Researcher: The target is a TFIIB-type zinc ribbon-containing protein from a Thermoprotei archaeon: MVEIKVCPLCLSPRIVPYLGGICGQLYKCPDCGYVGPIVLIVEEEELRRLAGGSGRQANKEVRTKHGG

The starting design is a 94-residue minibinder: SMEDKVRGFARAGEQTTEFVRENLDDLASIRSHLLSYLEIAKRLAKQISSPYLIRRLGNSFDRFVEDVLRIVSSPDLRRLLRRMRRAFRNFINN

The two are predicted to dock like this:
């Protein structure tokens, strides 16, 4: 049940606050260069599965592909 | 297809962010969030789509829309936001 903040584009947990203040809180991902106000909150366990345990994800063979 | 659904979300999002820019100067944060959701959806359509990630993005967007609807009284903006939410739900319901 541990949730962490990750980059919405590359899933890096290294995303950090960037340029707070007048425009609101922004975040920057040092790994892919995303800068924006949105982070995803994901369960650490599920992130681990996406990165390693479900290694087939990179091959686009997941059930979310287009066939419903 | 997912690309078609992202295009629909992008079109609705562009209409909404343009309306916000033209009519509600003090809502710059709302516009920034909408543009970011649009960018993220476009990237997910081109790169990787995980059902888990799409669901987390959807939850984030739904919460954002609810927050904005609590503070925005403009009927036109509320209508555009609901249209965006509907288009986004079509994107995530694959």
């Amino acid at each position: 049940m541990v949730e962490i903040k990750v980059c919405p584009l590359c899933l890096s947990p290294r995303i950090v606050p960037y340029l707070g203040g007048i425009c609101g809180q922004l975040y920057k991902c040092p790994d892919c260069g995303y800068v924006g106000p949105i982070v995803l909150i994901v369960e650490e366990e599920e992130l681990r599965r996406l990165a390693g345990g479900s290694g087939r994800q990179a091959n686009k063979e997941v059930r979310t592909k287009h066939g419903g | 297809s997912m690309e078609d659904k992202v295009r629909g979300f992008a079109r609705a999002g562009e209409q909404t962010t343009e309306f916000v820019r033209e009519n509600l100067d003090d809502l710059a944060s709302i516009r920034s969030h909408l543009l970011s959701y649009l960018e993220i959806a476009k990237r997910l359509a081109k790169q990787i789509s995980s059902p888990y990630l799409i669901r987390r993005l959807g939850n984030s967007f739904d919460r954002f829309v609810e927050d904005v609807l609590r503070i925005v009284s403009s009927p036109d903006l509320r209508r555009l936001l609901r249209r965006m939410r509907r288009a986004f739900r079509n994107f995530i319901n694959n």

Where do they meet?

Modeller: The binder's second helix lies against target loops at Pro8, Leu9, Pro37 and Ile38. Its third helix covers the target's Leu11, Leu40, Val42, Glu46 and Leu50, with backbone hydrogen bonds to Ile41 and Glu43 and a salt bridge to Glu3. All structures and outcomes here are computed predictions, untested by experiment.

Researcher: The first round changes the binder's Leu44 to Ile and Ser49 to Thr. Neither holds a steady target contact. Does the grip strengthen or weaken?

Modeller: Neither; the predicted grip is essentially unchanged, though the variant's placement is uncertain. Both mutations are conservative, which may explain the small effect. The starting design remains the parent sequence.

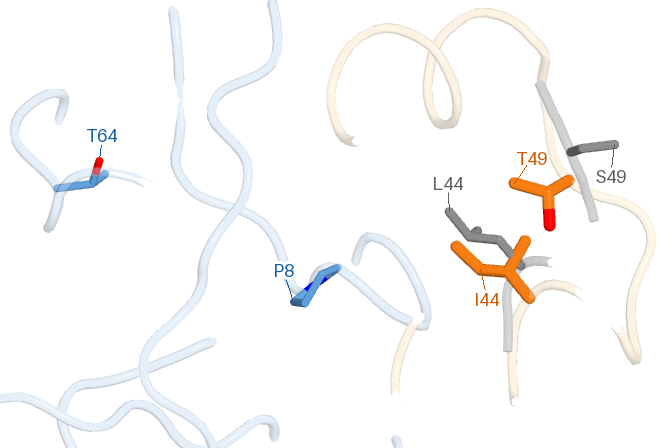
Leu44 to Ile and Ser49 to Thr with target Pro8 and Thr64, showing old side chains in gray, new ones in orange and target residues in blue. In every panel, a dashed line is a polar contact in that particular model; some don't hold up in repeat predictions, and the text doesn't count them.

Researcher: The binder's Ile40 rests on the target's Pro8, Leu9 and Ile38. Is Ile40 to Ser enhancing, neutral or detrimental?

Modeller: Detrimental, by prediction, so the parent stays. No reliable binding position emerges. Small, polar serine probably cannot fill the hydrophobic space between those loops.

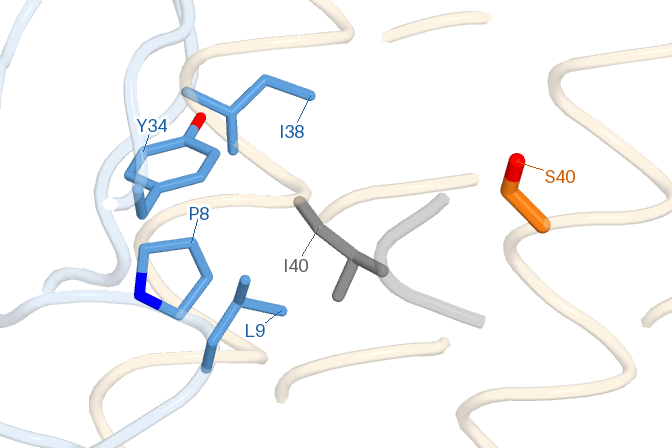
Ile40 to Ser, laid onto the parent's pose, with target Pro8, Leu9, Tyr34 and Ile38.

Researcher: I only have budget for better binders. Does Ser32 to Met qualify? That serine just grazes the target's Pro37.

Modeller: It qualifies; predicted binding goes up, and this becomes the parent sequence. Met32 lies against the target's Cys23 and Pro37, while the binder's His33 takes over from Ser36 in touching target Ile38. A long, flexible, nonpolar side chain likely covers surface that serine cannot reach.

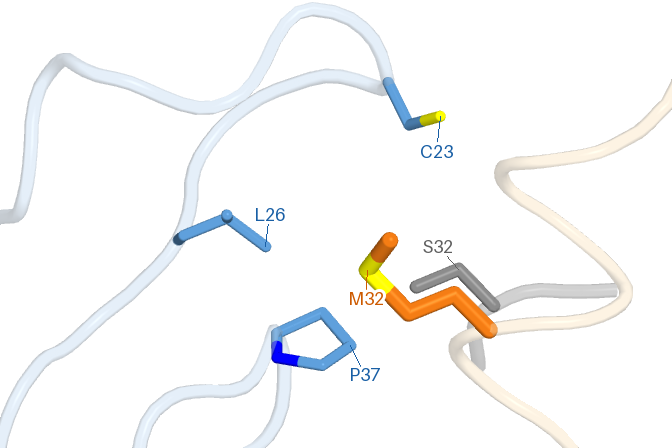
Ser32 to Met with target Cys23, Leu26 and Pro37.

Researcher: The binder's Ser29 touches target Cys23 and hydrogen-bonds to its backbone, and Ile40 now rests on target Pro8 and Ile38. Up, down or flat after Ser29 to Met with Ile40 to Phe?

Modeller: Sharply down in the prediction, with no dependable placement, so neither is kept. Methionine lacks serine's hydroxyl, and an aromatic ring may crowd the loops, but the two effects cannot be separated.

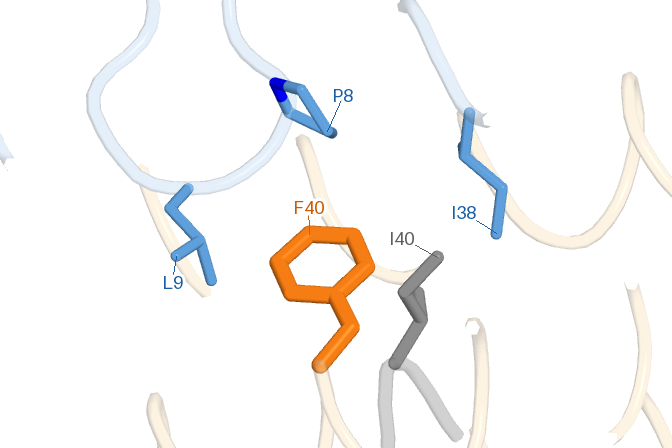
Ile40 to Phe with target Pro8, Leu9 and Ile38.

Researcher: The binder's Tyr52 lies on target Val42 and Glu46 and hydrogen-bonds to the Glu43 backbone; its Ser60 brushes target Ile38. Is Tyr52 to Lys with Ser60 to Asn likely to hurt?

Modeller: Yes, it is predicted to hurt badly, and the parent stands. The binding arrangement becomes uncertain. Lysine might seem suited to nearby glutamates, but it lacks tyrosine's flat packing surface. Asn60 may also contribute.

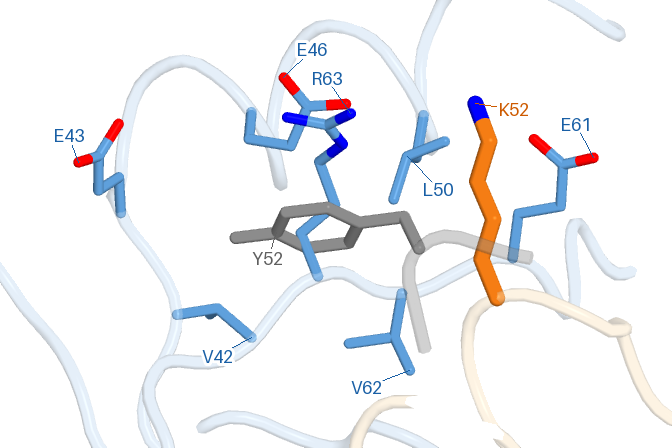
Tyr52 to Lys with target residues including Val42, Glu43, Glu46 and Leu50.

Researcher: What do Met32 to Phe and Ser60 to Ala do to the grip? The methionine covers target Cys23 and Pro37, and the serine skims target Ile38.

Modeller: They weaken the modelled grip and are dropped. Phe32 keeps the target's Pro37 but trades Cys23 for Leu26, while Ala60 grazes target Val39. A rigid ring may fit less well than methionine, though either mutation could be responsible.

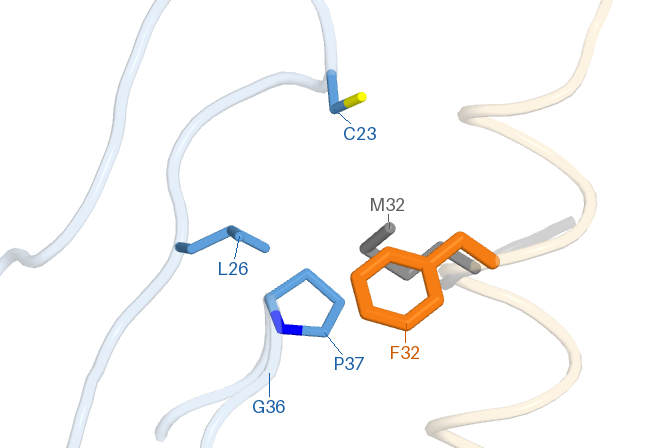
Met32 to Phe with target Cys23, Leu26, Gly36 and Pro37.

Researcher: The binder's Arg43 touches target Leu9 and hydrogen-bonds to its backbone, beside Ile40 on target Pro8 and Ile38. How would you classify Ile40 to Gln with Arg43 to Ile?

Modeller: Strongly detrimental in the prediction, so the parent is unchanged. There is no trustworthy pose to inspect. Glutamine brings a polar group to a hydrophobic patch and isoleucine's side chain cannot hydrogen-bond, so both plausibly cost something.

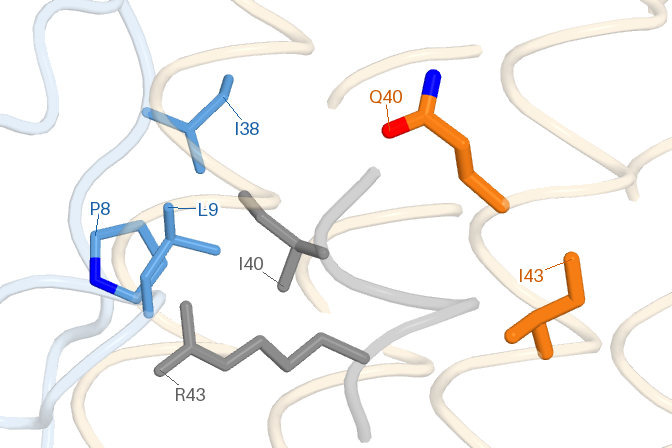
Ile40 to Gln and Arg43 to Ile, laid onto the parent's pose, with target Pro8, Leu9 and Ile38.

Researcher: The binder's Tyr37 sits against target Ile38. Does Tyr37 to Phe earn a place in my budget?

Modeller: It doesn't; predicted binding goes down, and tyrosine stays. Phe37 still meets the target's Ile38, which now touches the binder's Ser36 instead of His33. The missing hydroxyl has no evident target partner, so the contacts leave this loss largely unexplained.

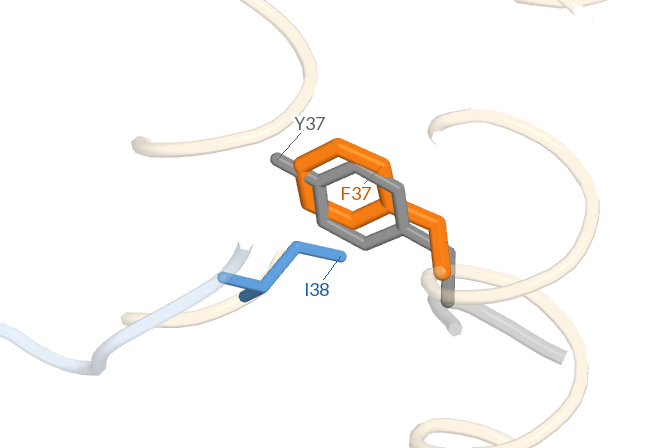
Tyr37 to Phe with target Ile38.

Researcher: The binder's Leu53 nestles against target Leu11 and Leu50. Which way does binding go after Leu53 to Asn?

Modeller: Down, as modelled, so leucine stays. The binder shifts, with Asn53 touching target Leu40 and hydrogen-bonding to the Ile41 backbone. The second helix gains contacts with target Leu26, Tyr34 and Pro37, but Ser29 and Met32 let go of target Cys23. The new hydrogen bond apparently cannot make up for losing leucine's hydrophobic fit.

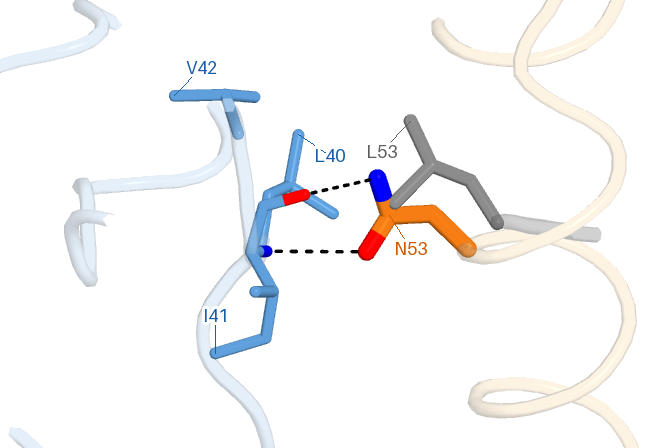
Leu53 to Asn, with the old binder laid onto the new pose beside target Leu40, Ile41 and Val42.

Researcher: Is Ser60 to Gly likely to hurt, where the binder's serine only brushes target Ile38?

Modeller: Yes, it likely hurts predicted binding and is not kept. Gly60 makes no lasting target contact. The lost touch is slight, so glycine's tendency to loosen a helix may matter more.

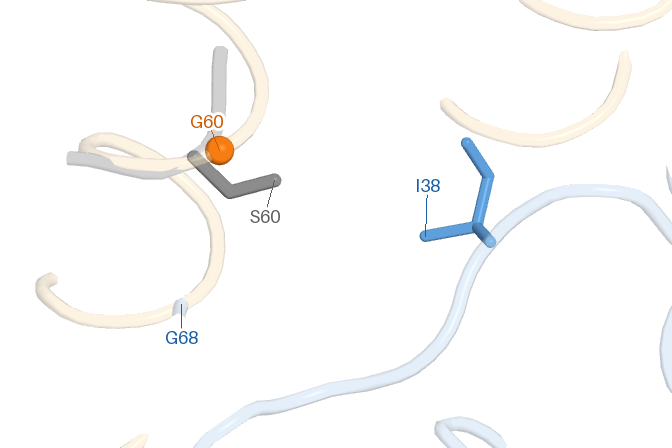
Ser60 to Gly with target Ile38 and Gly68.

Researcher: Does Ile40 to Leu strengthen or weaken the binder's grip where isoleucine meets target Pro8 and Ile38?

Modeller: It greatly weakens the predicted grip and leaves the placement uncertain, so the parent stays. Leucine matches isoleucine in size and greasiness but branches farther from the backbone. Together with the serine result, that suggests this spot needs a particular shape as well as hydrophobicity.

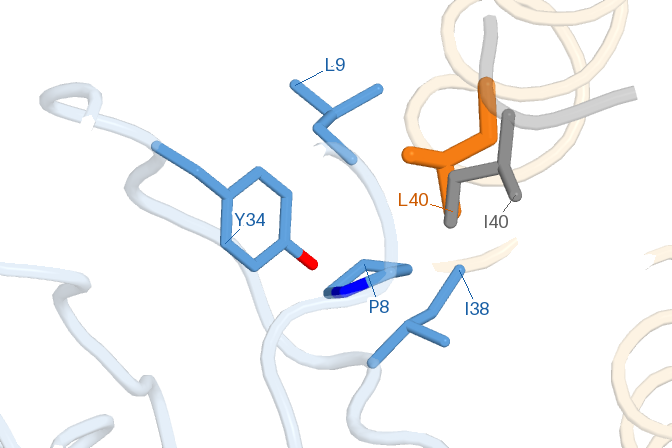
Ile40 to Leu with target Pro8, Leu9, Tyr34 and Ile38.

Researcher: Classify Tyr52 to Asp with Arg63 to Leu. The binder's tyrosine engages target Val42, Glu43 and Glu46, while its arginine has no steady target partner.

Modeller: Severely detrimental by prediction, with no convincing pose, and neither carries forward. Aspartate removes the ring and puts negative charge near glutamates. The lysine variant also lacks the ring, making lost packing a plausible common cause, though each carries a second mutation.

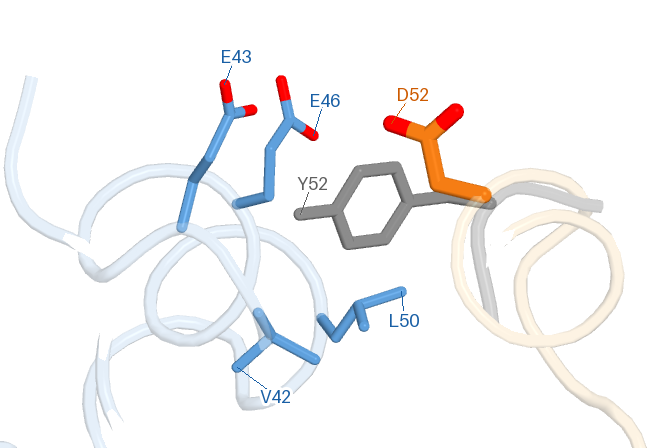
Tyr52 to Asp, laid onto the parent's pose, with target Val42, Glu43, Glu46 and Leu50.

Researcher: The binder's His33 contacts target Pro37 and Ile38, and Ser60 grazes the latter. Does His33 to Gln with Ser60 to Thr qualify for the budget?

Modeller: It doesn't; computed binding falls, and the parent holds. Gln33 keeps only target Pro37, and Thr60 brushes target Val39. The binder's Ser36 picks up target Ile38 and its Arg56 picks up target Val42, but Ser29 loses its hydrogen bond to target Cys23. That loss may matter, though it cannot be pinned on either mutation.

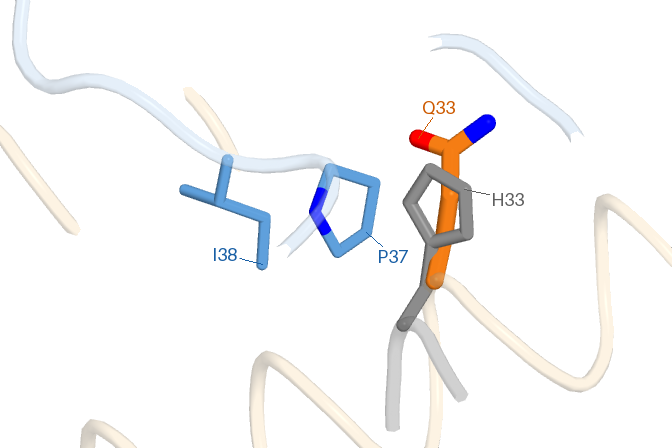
His33 to Gln with target Pro37 and Ile38.

Researcher: Up, down or flat after Arg43 to His? The binder's arginine lies on target Leu9 and hydrogen-bonds to its backbone.

Modeller: Up, in the prediction, making this the new parent sequence. His43 preserves both interactions. The binder's Ile48 now reaches target Leu11, while Ser29 packs less against target Cys23. A compact ring may supply the same hydrogen bond while letting this end of the helix settle closer.

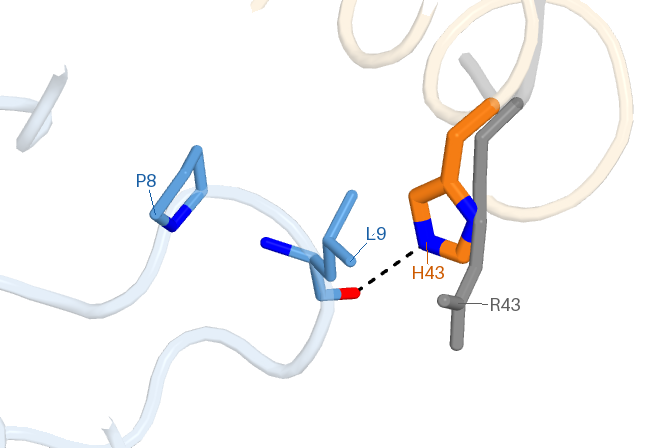
Arg43 to His with target Pro8 and Leu9.

Researcher: Neither Asp25, in a binder loop, nor Ile92, in its fourth helix, steadily touches the target. Is Asp25 to Ser with Ile92 to Val likely to hurt?

Modeller: No, it is predicted to help, and both enter the parent sequence. Neither new residue holds a target contact, so the interface offers no explanation. An effect on the binder's own fold is possible, from either mutation or both.

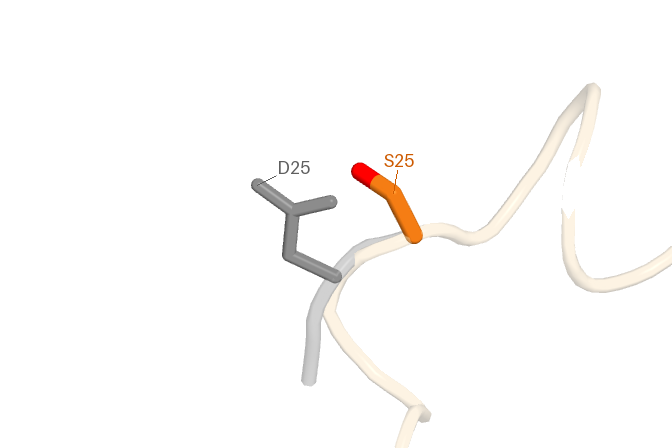
Asp25 to Ser, with no target residue close enough to be drawn.

Researcher: The binder's Met32 now spans target Cys23, Leu26 and Pro37. Does Met32 to Ala tighten or loosen the grip?

Modeller: It loosens the modelled grip, so methionine stays. The binder adopts a different pose, with Ala32 just skimming target Pro37. Like the original serine, alanine is probably too short to cover this patch.

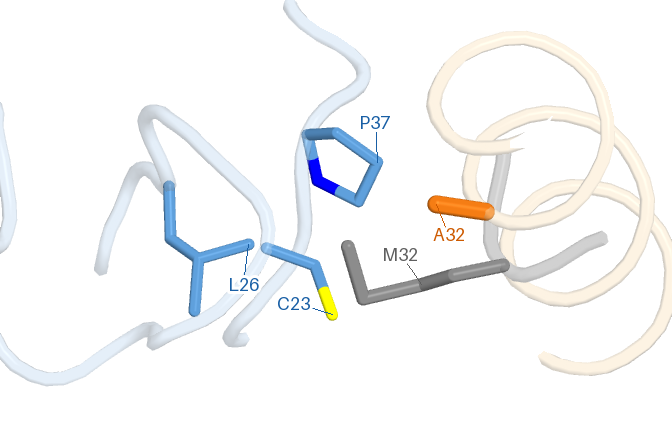
Met32 to Ala with target Cys23, Leu26 and Pro37.

Researcher: Is Leu53 to Lys enhancing, neutral or detrimental, where the binder's leucine meets target Leu11 and Leu50?

Modeller: Highly detrimental, as predicted here, and it is discarded. The binder shifts, and Lys53 lies along target Leu9, Cys10 and Leu11, hydrogen-bonding to the Leu9 backbone. The binder's Ile40 and Gln47 also engage that Leu9, but His43 and Tyr52 lose their hydrogen bonds and Ile48 leaves target Leu11. As with asparagine, a polar group seems unable to hold the place between the target's leucines.

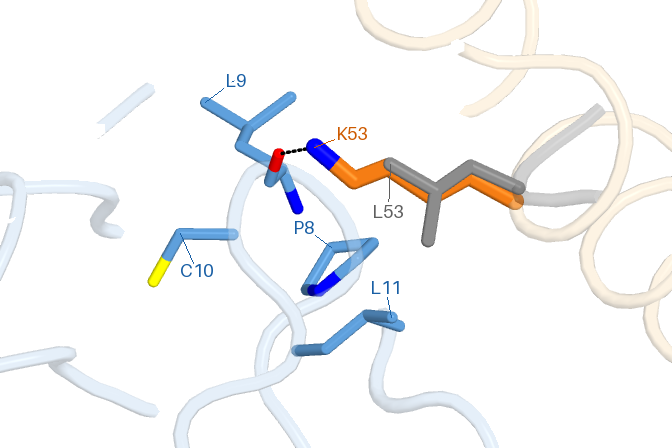
Leu53 to Lys, with the old binder laid onto the new pose beside target Pro8, Leu9, Cys10 and Leu11.

Researcher: The binder's Ser36 touches target Pro37, and its Tyr37 touches target Ile38. Does Ser36 to Thr with Tyr37 to Phe make the budget?

Modeller: It doesn't; predicted binding drops steeply, and the parent stays. Thr36 reaches target Tyr34, Pro37 and Ile38, while Phe37 keeps Ile38, so broader contact need not mean a better fit. Phe37 alone gives a milder loss in an earlier parent, hinting that threonine adds crowding.

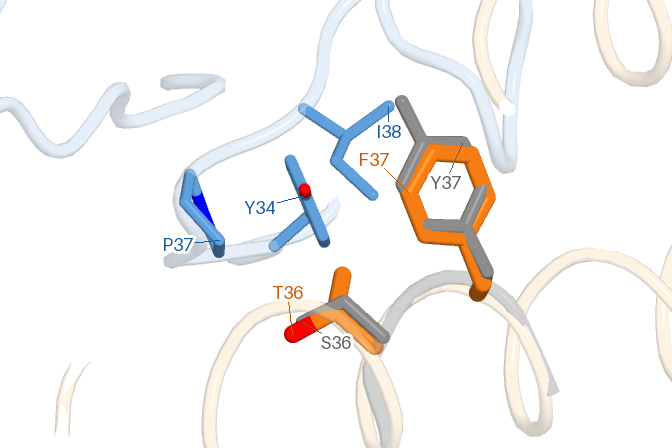
Ser36 to Thr and Tyr37 to Phe with target Tyr34, Pro37 and Ile38.

Researcher: Which design comes out best overall?

Modeller: The one carrying Asp25 to Ser, Ser32 to Met, Arg43 to His and Ile92 to Val. It is predicted to bind far better than the start, with a confidently modelled interface.

Its sequence is: SMEDKVRGFARAGEQTTEFVRENLSDLASIRMHLLSYLEIAKHLAKQISSPYLIRRLGNSFDRFVEDVLRIVSSPDLRRLLRRMRRAFRNFVNN

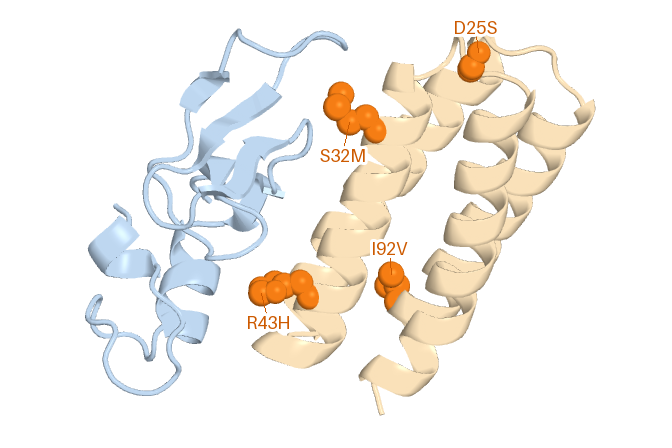
The final complex, with the target pale blue, the binder pale orange and side chains that differ from the start as orange spheres.

Researcher: What does this target want from a binder?

Modeller: The predictions favor well-fitted hydrophobic side chains flanked by hydrogen bonds to the target's backbone. In the binder's second helix, that means long, flexible Met32 over target Cys23, Leu26 and Pro37, Tyr37 on target Ile38, and specifically isoleucine at 40 against target Pro8 and Ile38. Compact His43 bonds to the target's Leu9 backbone and Ser29 to that of Cys23.

In the third helix, they favor nonpolar Leu53 between target Leu11 and Leu50. Aromatic Tyr52 over target Val42 and Glu46 also looks important, though it changes only in paired mutations. The binder's Arg56, paired with target Glu3, and Leu57, on target Leu40, support the interface but are never varied.

The predictions argue against polar residues at binder positions 40 and 53, short side chains at 32 and glycine at 60. Even swaps as mild as Ile40 to Leu or Tyr37 to Phe lower predicted binding.